# A nanobody against an isochorismatase family protein

The target is a bacterial isochorismatase family protein: MSNKKALIVVDMQNDYLWNRRKKMFSYNTPELVNAVNSLISEFSERGDDVIYVGQVFPNIITNKWFIGFSIKGTSGAEIYPDVDIVSDNYFEKNLPNSFTLRSFKSFVTTKEYSEITVCGLDLCGCVGATAKGAIKTGMAVKLSEAATGCRFGKEKANRMKKDLISLGVKIIK

The starting binder is a nanobody, numbered sequentially along its chain: QLQLVESGGGLVQAGGSMRLSCAASRNIVNFVMGWHRQAPGKQRELVAKIGGSTIYYADSVKGRFTISRDNTKNTVYLQMNSLKVEDTAVYYCAAREFGGFSYYWGQGTQVTVSS

Backbone model:
Amino acid sequence: MSNKKALIVVDMQNDYLWNRRKKMFSYNTPELVNAVNSLISEFSERGDDVIYVGQVFPNIITNKWFIGFSIKGTSGAEIYPDVDIVSDNYFEKNLPNSFTLRSFKSFVTTKEYSEITVCGLDLCGCVGATAKGAIKTGMAVKLSEAATGCRFGKEKANRMKKDLISLGVKIIK
Amino acid sequence: QLQLVESGGGLVQAGGSMRLSCAASRNIVNFVMGWHRQAPGKQRELVAKIGGSTIYYADSVKGRFTISRDNTKNTVYLQMNSLKVEDTAVYYCAAREFGGFSYYWGQGTQVTVSS
């Protein structure tokens, strides 16, 4: 029996957050990190789990040329230092939906959480994809809007939120 | 491996000041450094941390405590002003390497604030 909940912190990595990031990653780093850290504190104080996921591409020449970020072995792929670390539950993925990684899916489903909350980067990318993957597992799924960054325009963000709601994901502030 | 040694604790009257030091066994430039405390019968809590691009303080100590670091001396400090009886605790220095998920801990130093 598990009444436990989990927070999934997606892609809060240097390449998307530090001062020298590519301009396409137009996040407000201090504001987003503060919101994510508030959730981490909430879940940790309740004794709930906090799980970190990083987007990490294999370190090969084609990925360096066509991707140019989140490359295995680089400091850019590391979790941003100001993100609070309260557990060693950490998984590396190379696809947007975290549930495509067998080790992550097995870990989460074996725990039988009553509810999971997804946050991090990006609403229209890995967060959205991971929330869609999570709903398919049969768990209750929330997405924290305040603790989720989106570098795309309002129309794309609203369309993703509408899709998520239609799938049964609860979007919270 | 990183070793952390706290010093500077002791007995102080309420309203007083105290400075804690944490000496690291090696370079700390790429570490998030922090101070935690544990009062009798309570869980260990984060007091302050420094690293990356920001400094954090718990609400209970904001405006009274200041964390700082001297990377050339591999040392982290906690300046505690306007001390209150509720600040009485064992204070621990903590370190986490950038990109890491594990913490190194010091042995702790007792701070006792008398009324």

All structures and binding effects here are computed predictions, and none has been measured in an experiment.

## CDR3 and CDR1 along the target's P81 and I85

Once F101M is in place, the binder is predicted to hold the target far more loosely. In the starting design, F101 of CDR3 rests against the target's Y52, I79, I85, D88 and Y90, whereas the methionine mutant has no reliable bound structure. Methionine is hydrophobic too, but its flexible chain probably cannot cover this patch as a broad, rigid ring does. The starting design remains the current lead.

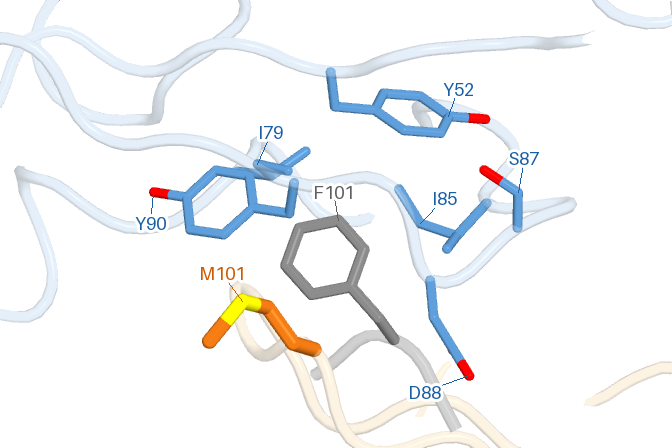
F101M, with the old side chain in gray, the new one in orange, and target residues Y52, I79, I85, S87, D88 and Y90 in blue. In every panel, a dashed line is a polar contact in that particular model; the discussion ignores those that don't recur across predictions.

With V32T, the modelled binder appears to bind much less tightly. V32, in CDR1, touches the ring of the target's P81, and with threonine there the binder's placement becomes uncertain. The two side chains have nearly the same shape, so the likely cost is a hydroxyl where a methyl group met a nonpolar surface. Valine stays.

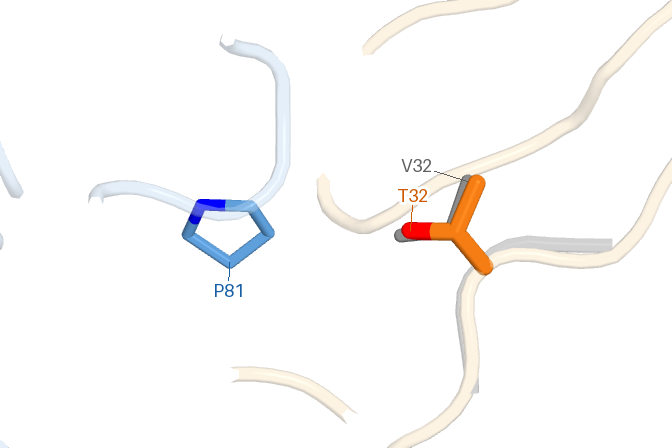
V32T beside the target's P81.

The F98D change badly hurts predicted binding. F98, in CDR3, also lies against the target's P81, and the mutant yields no dependable complex. Aromatic faces pair well with proline rings, while a short, charged aspartate would offer little surface and be costly to remove from water. The replacement is dropped.

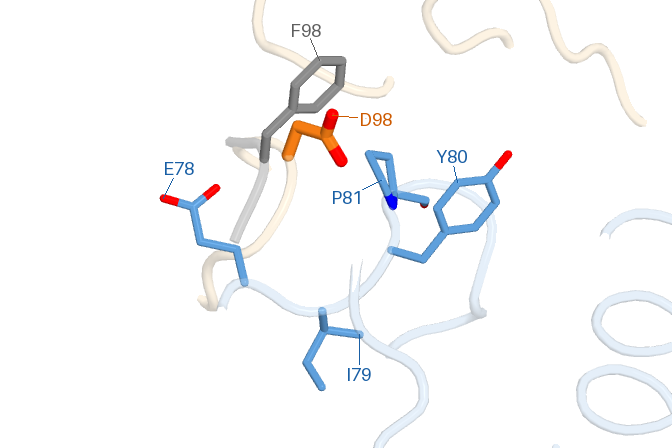
F98D laid onto the earlier design's pose, with target residues E78, I79, Y80 and P81.

Once F98Y is introduced, the binder is expected to bind far more loosely. Tyrosine retains the ring that met the target's P81, yet this mutant cannot be placed with confidence. Its added hydroxyl may lack room or a partner, though the contacts do not settle the cause. The current lead keeps F98.

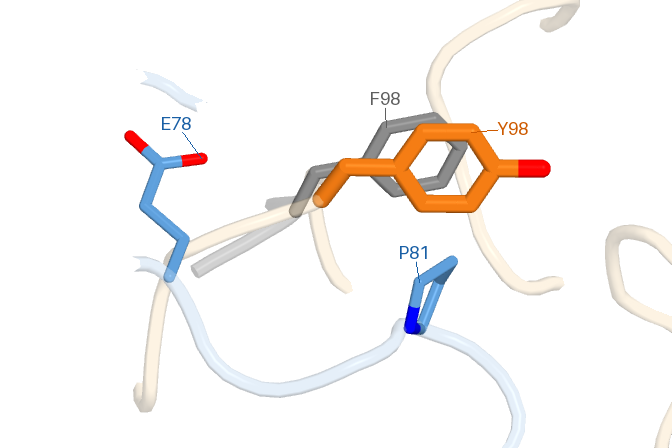
F98Y near the target's E78 and P81.

With R96Y, the computed hold on the target appears much weaker. R96 of CDR3 donates a hydrogen bond to the backbone of the target's P81 and leans on its I85, while the mutant has no convincing binding arrangement. A stiff tyrosine presumably cannot reproduce arginine's combination of a flexible stem and a far-reaching polar tip. Arginine is retained.

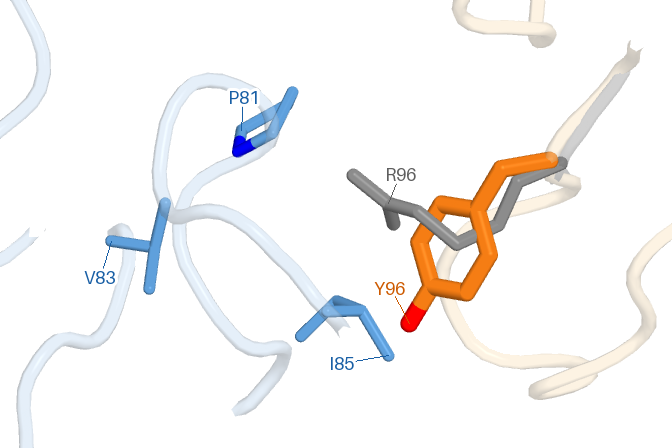
R96Y laid onto the earlier design's pose, with target residues P81, V83 and I85.

The F101V change is predicted to hurt binding severely. It removes the ring that spanned the target's patch around Y52, I85 and Y90, and no trustworthy complex emerges. Taken with methionine, valine suggests that hydrophobicity alone is insufficient here and that size and flatness matter. F101 stays.

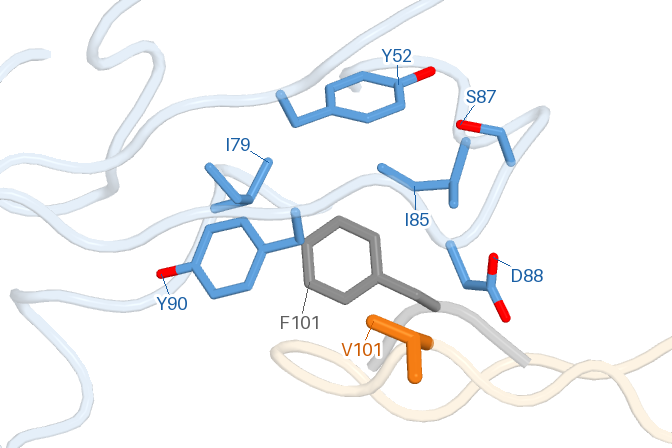
F101V laid onto the earlier design's pose, with target residues Y52, I79, I85, S87, D88 and Y90.

## CDR2 around the target's Y80 and D82

Once S53I is made, predicted binding is far looser. The binder's S53 hydrogen-bonds to the target's Y80 and D82 through its hydroxyl, and to D82 through its backbone. How the isoleucine mutant would sit is unclear, but its side chain cannot form hydrogen bonds, and its branched bulk may crowd these polar neighbours. The current lead is unchanged.

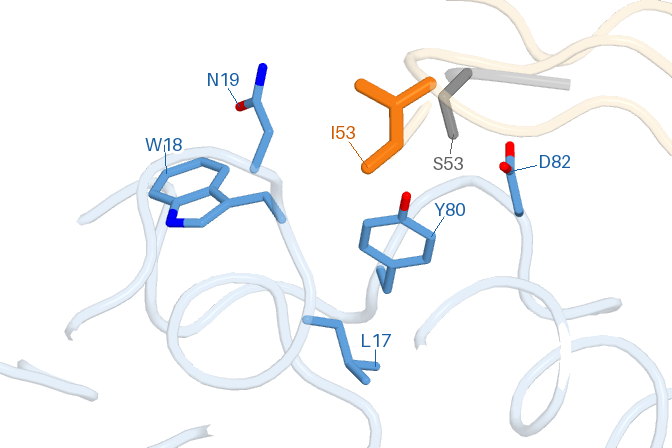
S53I among target residues L17, W18, N19, Y80 and D82.

With T54H, the binder appears in the prediction to bind about as tightly as before. Its T54 touches the target's D82 and hydrogen-bonds to it through both side chain and backbone. Histidine gives up the side-chain bond but preserves the rest, suggesting that this particular bond contributes little. With no clear gain, threonine stays.

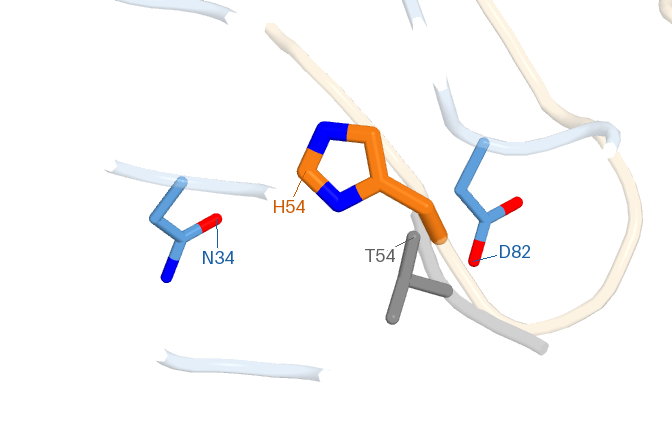
T54H near the target's N34 and D82.

The S53E change helps predicted binding. Glutamate loses serine's side-chain bond to the target's D82 but keeps the backbone bond and still hydrogen-bonds to Y80. It also reaches further across the target, bonding to both the side chain and backbone of N19 and nestling against W18, N19 and Y80. A longer side chain with a hydrogen-bond-accepting tip seems to collect partners that serine cannot reach. This mutant becomes the current lead.

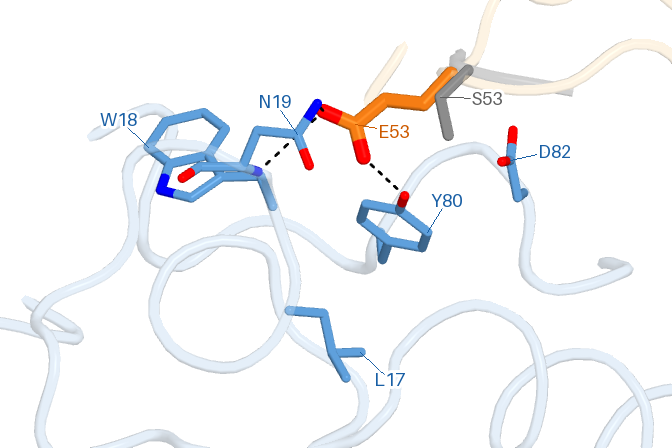
S53E among target residues L17, W18, N19, Y80 and D82.

Once G52L is added, the binder is predicted to bind more tightly. Its G52 only grazes the target's P81 and D82, whereas leucine settles against Y80 and P81 and makes a backbone hydrogen bond to D82. Elsewhere, the binder's R96 gains a bond to the backbone of the target's V83. Leucine probably helps by covering ring surfaces that glycine leaves bare. The current lead now carries G52L+S53E.

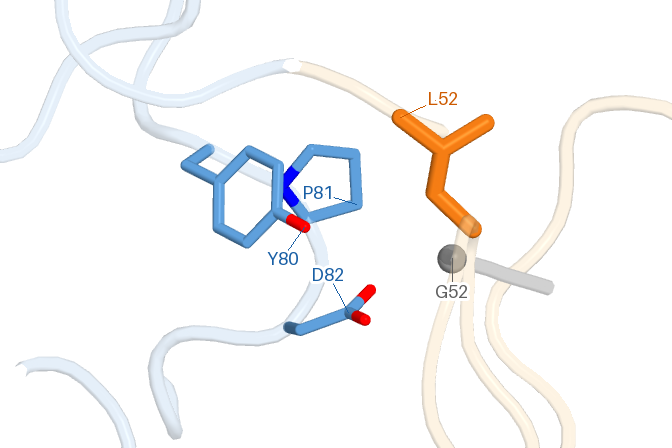
G52L beside the target's Y80, P81 and D82.

With E53S, the modelled binder appears to bind less tightly. Restoring serine brings back its side-chain bond to the target's D82, and the binder's T54 again rests against that residue. However, all of glutamate's contacts with the target's N19 disappear, along with its packing against Y80. The longer reach thus seems to matter with leucine next door as well, and E53 is kept.

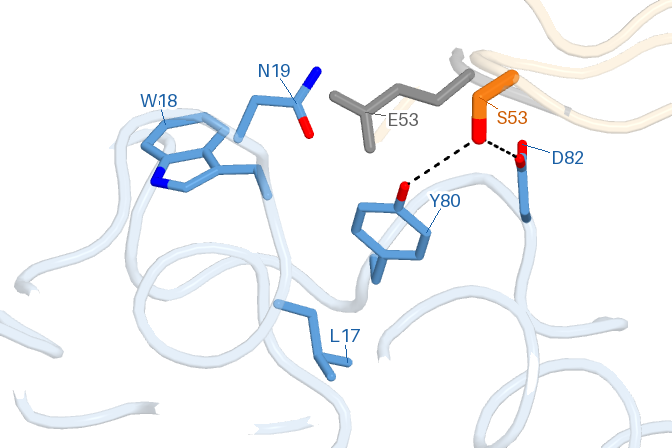
E53S among target residues L17, W18, N19, Y80 and D82.

## The side chains flanking the target's P81

The F98V change greatly weakens computed binding. The binder loses the aromatic face that lay against the target's P81, and its position on the target is no longer well defined. Valine is nonpolar but is probably too short to make the same contact. The current lead stands.

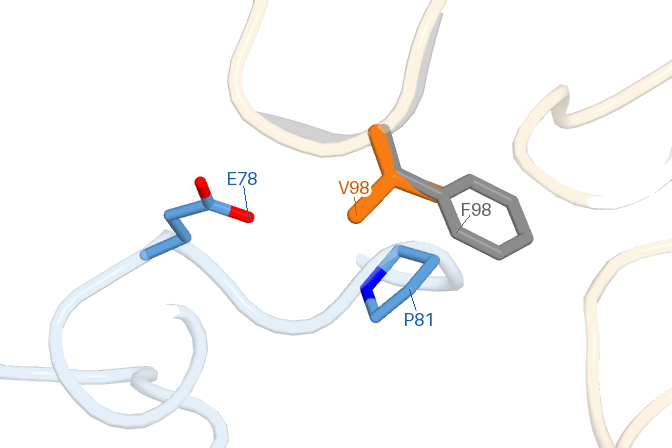
F98V near the target's E78 and P81.

Once V32L is in place, the binder is expected to hold on far more loosely. V32 fits against the target's P81, but the slightly larger leucine gives no credible bound structure. Alongside the threonine result, this points to a snug space that is sensitive to shape as well as polarity. V32 is retained.

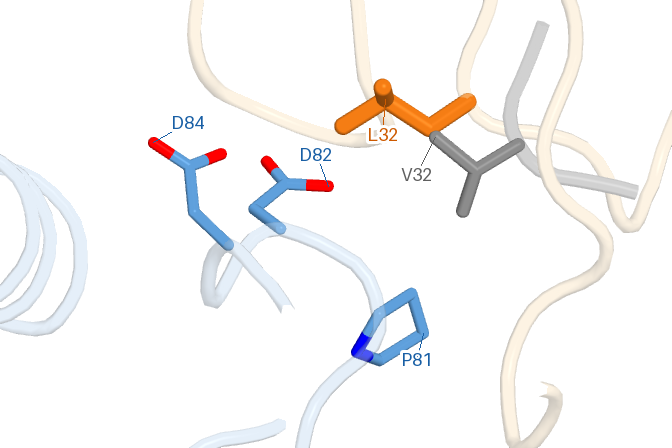
V32L beside the target's P81, D82 and D84.

With F98L, predicted binding appears far weaker. Leucine comes closer than valine to the size of the ring that meets the target's P81, yet the complex is again uncertain. Across aspartate, tyrosine, valine and leucine, the simplest inference is that this position needs a flat ring with no polar addition. Phenylalanine stays.

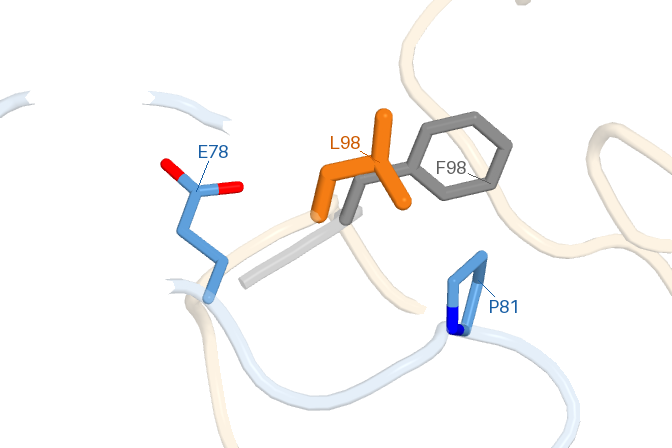
F98L near the target's E78 and P81.

## Contacts at the target's I85 and Y80

The Y103W change is roughly neutral for predicted binding. Y103, in CDR3, touches the target's I85 and hydrogen-bonds to its backbone, and tryptophan keeps only the bond. The binder's E53 also stops packing against the target's Y80, and its R96 loses the bond to the target's V83. The preserved bond may be what counts, though the contacts do not explain why the losses cost so little. The current lead keeps Y103.

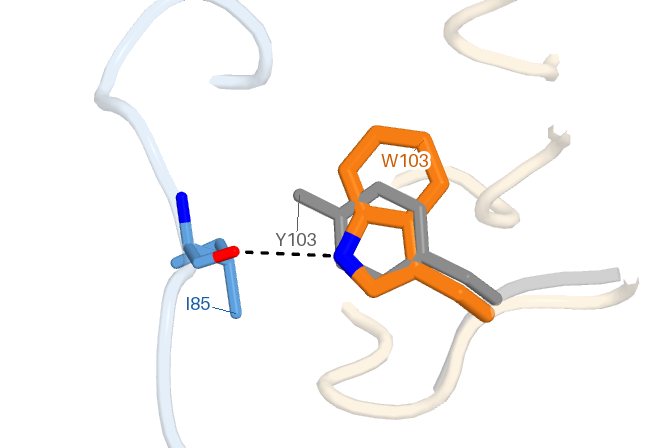
Y103W beside the target's I85.

Once L52K is introduced, the binder is predicted to bind far more loosely. Lysine at this CDR2 position maintains the contact with the target's P81 and the backbone bond to D82, but neither it nor the binder's E53 now packs against Y80. The binder's T54 regains its packing with D82. Beyond the lost contact with Y80, placing a charge beside largely nonpolar rings may account for the size of the drop. Leucine stays.

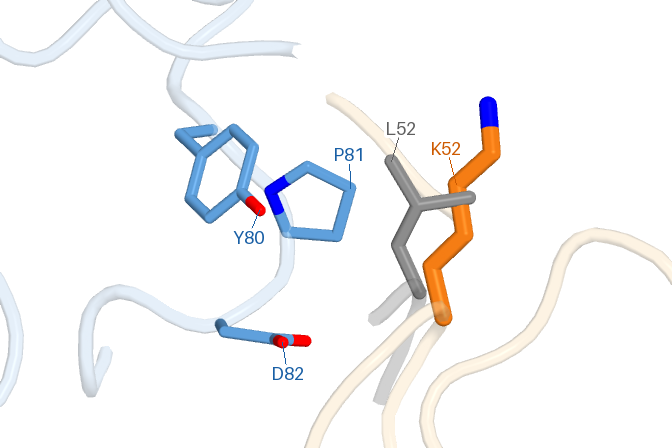
L52K beside the target's Y80, P81 and D82.

## The interface as a whole

The best design overall is G52L+S53E. It is predicted to bind far better than the starting nanobody, with moderate confidence in the modelled interface.

Its sequence is: QLQLVESGGGLVQAGGSMRLSCAASRNIVNFVMGWHRQAPGKQRELVAKIGLETIYYADSVKGRFTISRDNTKNTVYLQMNSLKVEDTAVYYCAAREFGGFSYYWGQGTQVTVSS

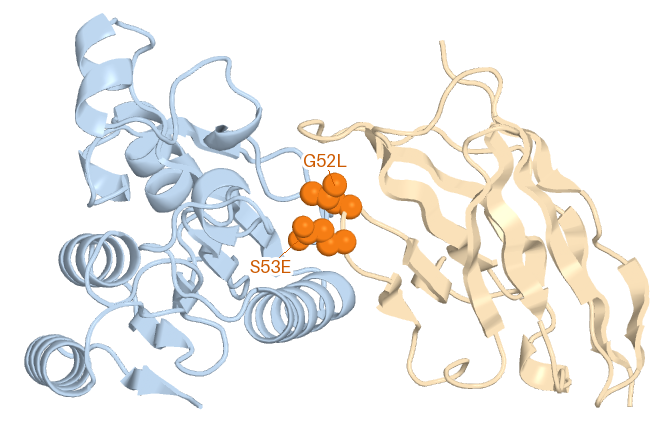
The final complex, with the target in pale blue, the binder in pale orange, and the side chains changed by G52L+S53E as orange spheres.

The predictions favor a binder that surrounds the target's P81 with well-fitted nonpolar side chains: a compact valine at binder position 32, phenylalanine at 98, and leucine at 52, which also covers the target's Y80. They also favor phenylalanine at 101, spread across the target's Y52, I85, D88 and Y90.

Around that core, the predictions prefer polar side chains with reach. Glutamate at binder position 53 links the target's N19 and Y80, and arginine at 96 bonds to the target's backbone at P81 and V83. The binder's K49 forms a modelled salt bridge with the target's D84, although no mutant tests its importance. Binder positions 54 and 103 look more forgiving, at least toward replacements that preserve their backbone-mediated hydrogen bonds.

The choices to avoid, on these predictions, are extra polarity or bulk at 32, lysine at 52, a branched hydrophobic side chain at 53, tyrosine at 96 or 98, and loss of the aromatic ring at either 98 or 101.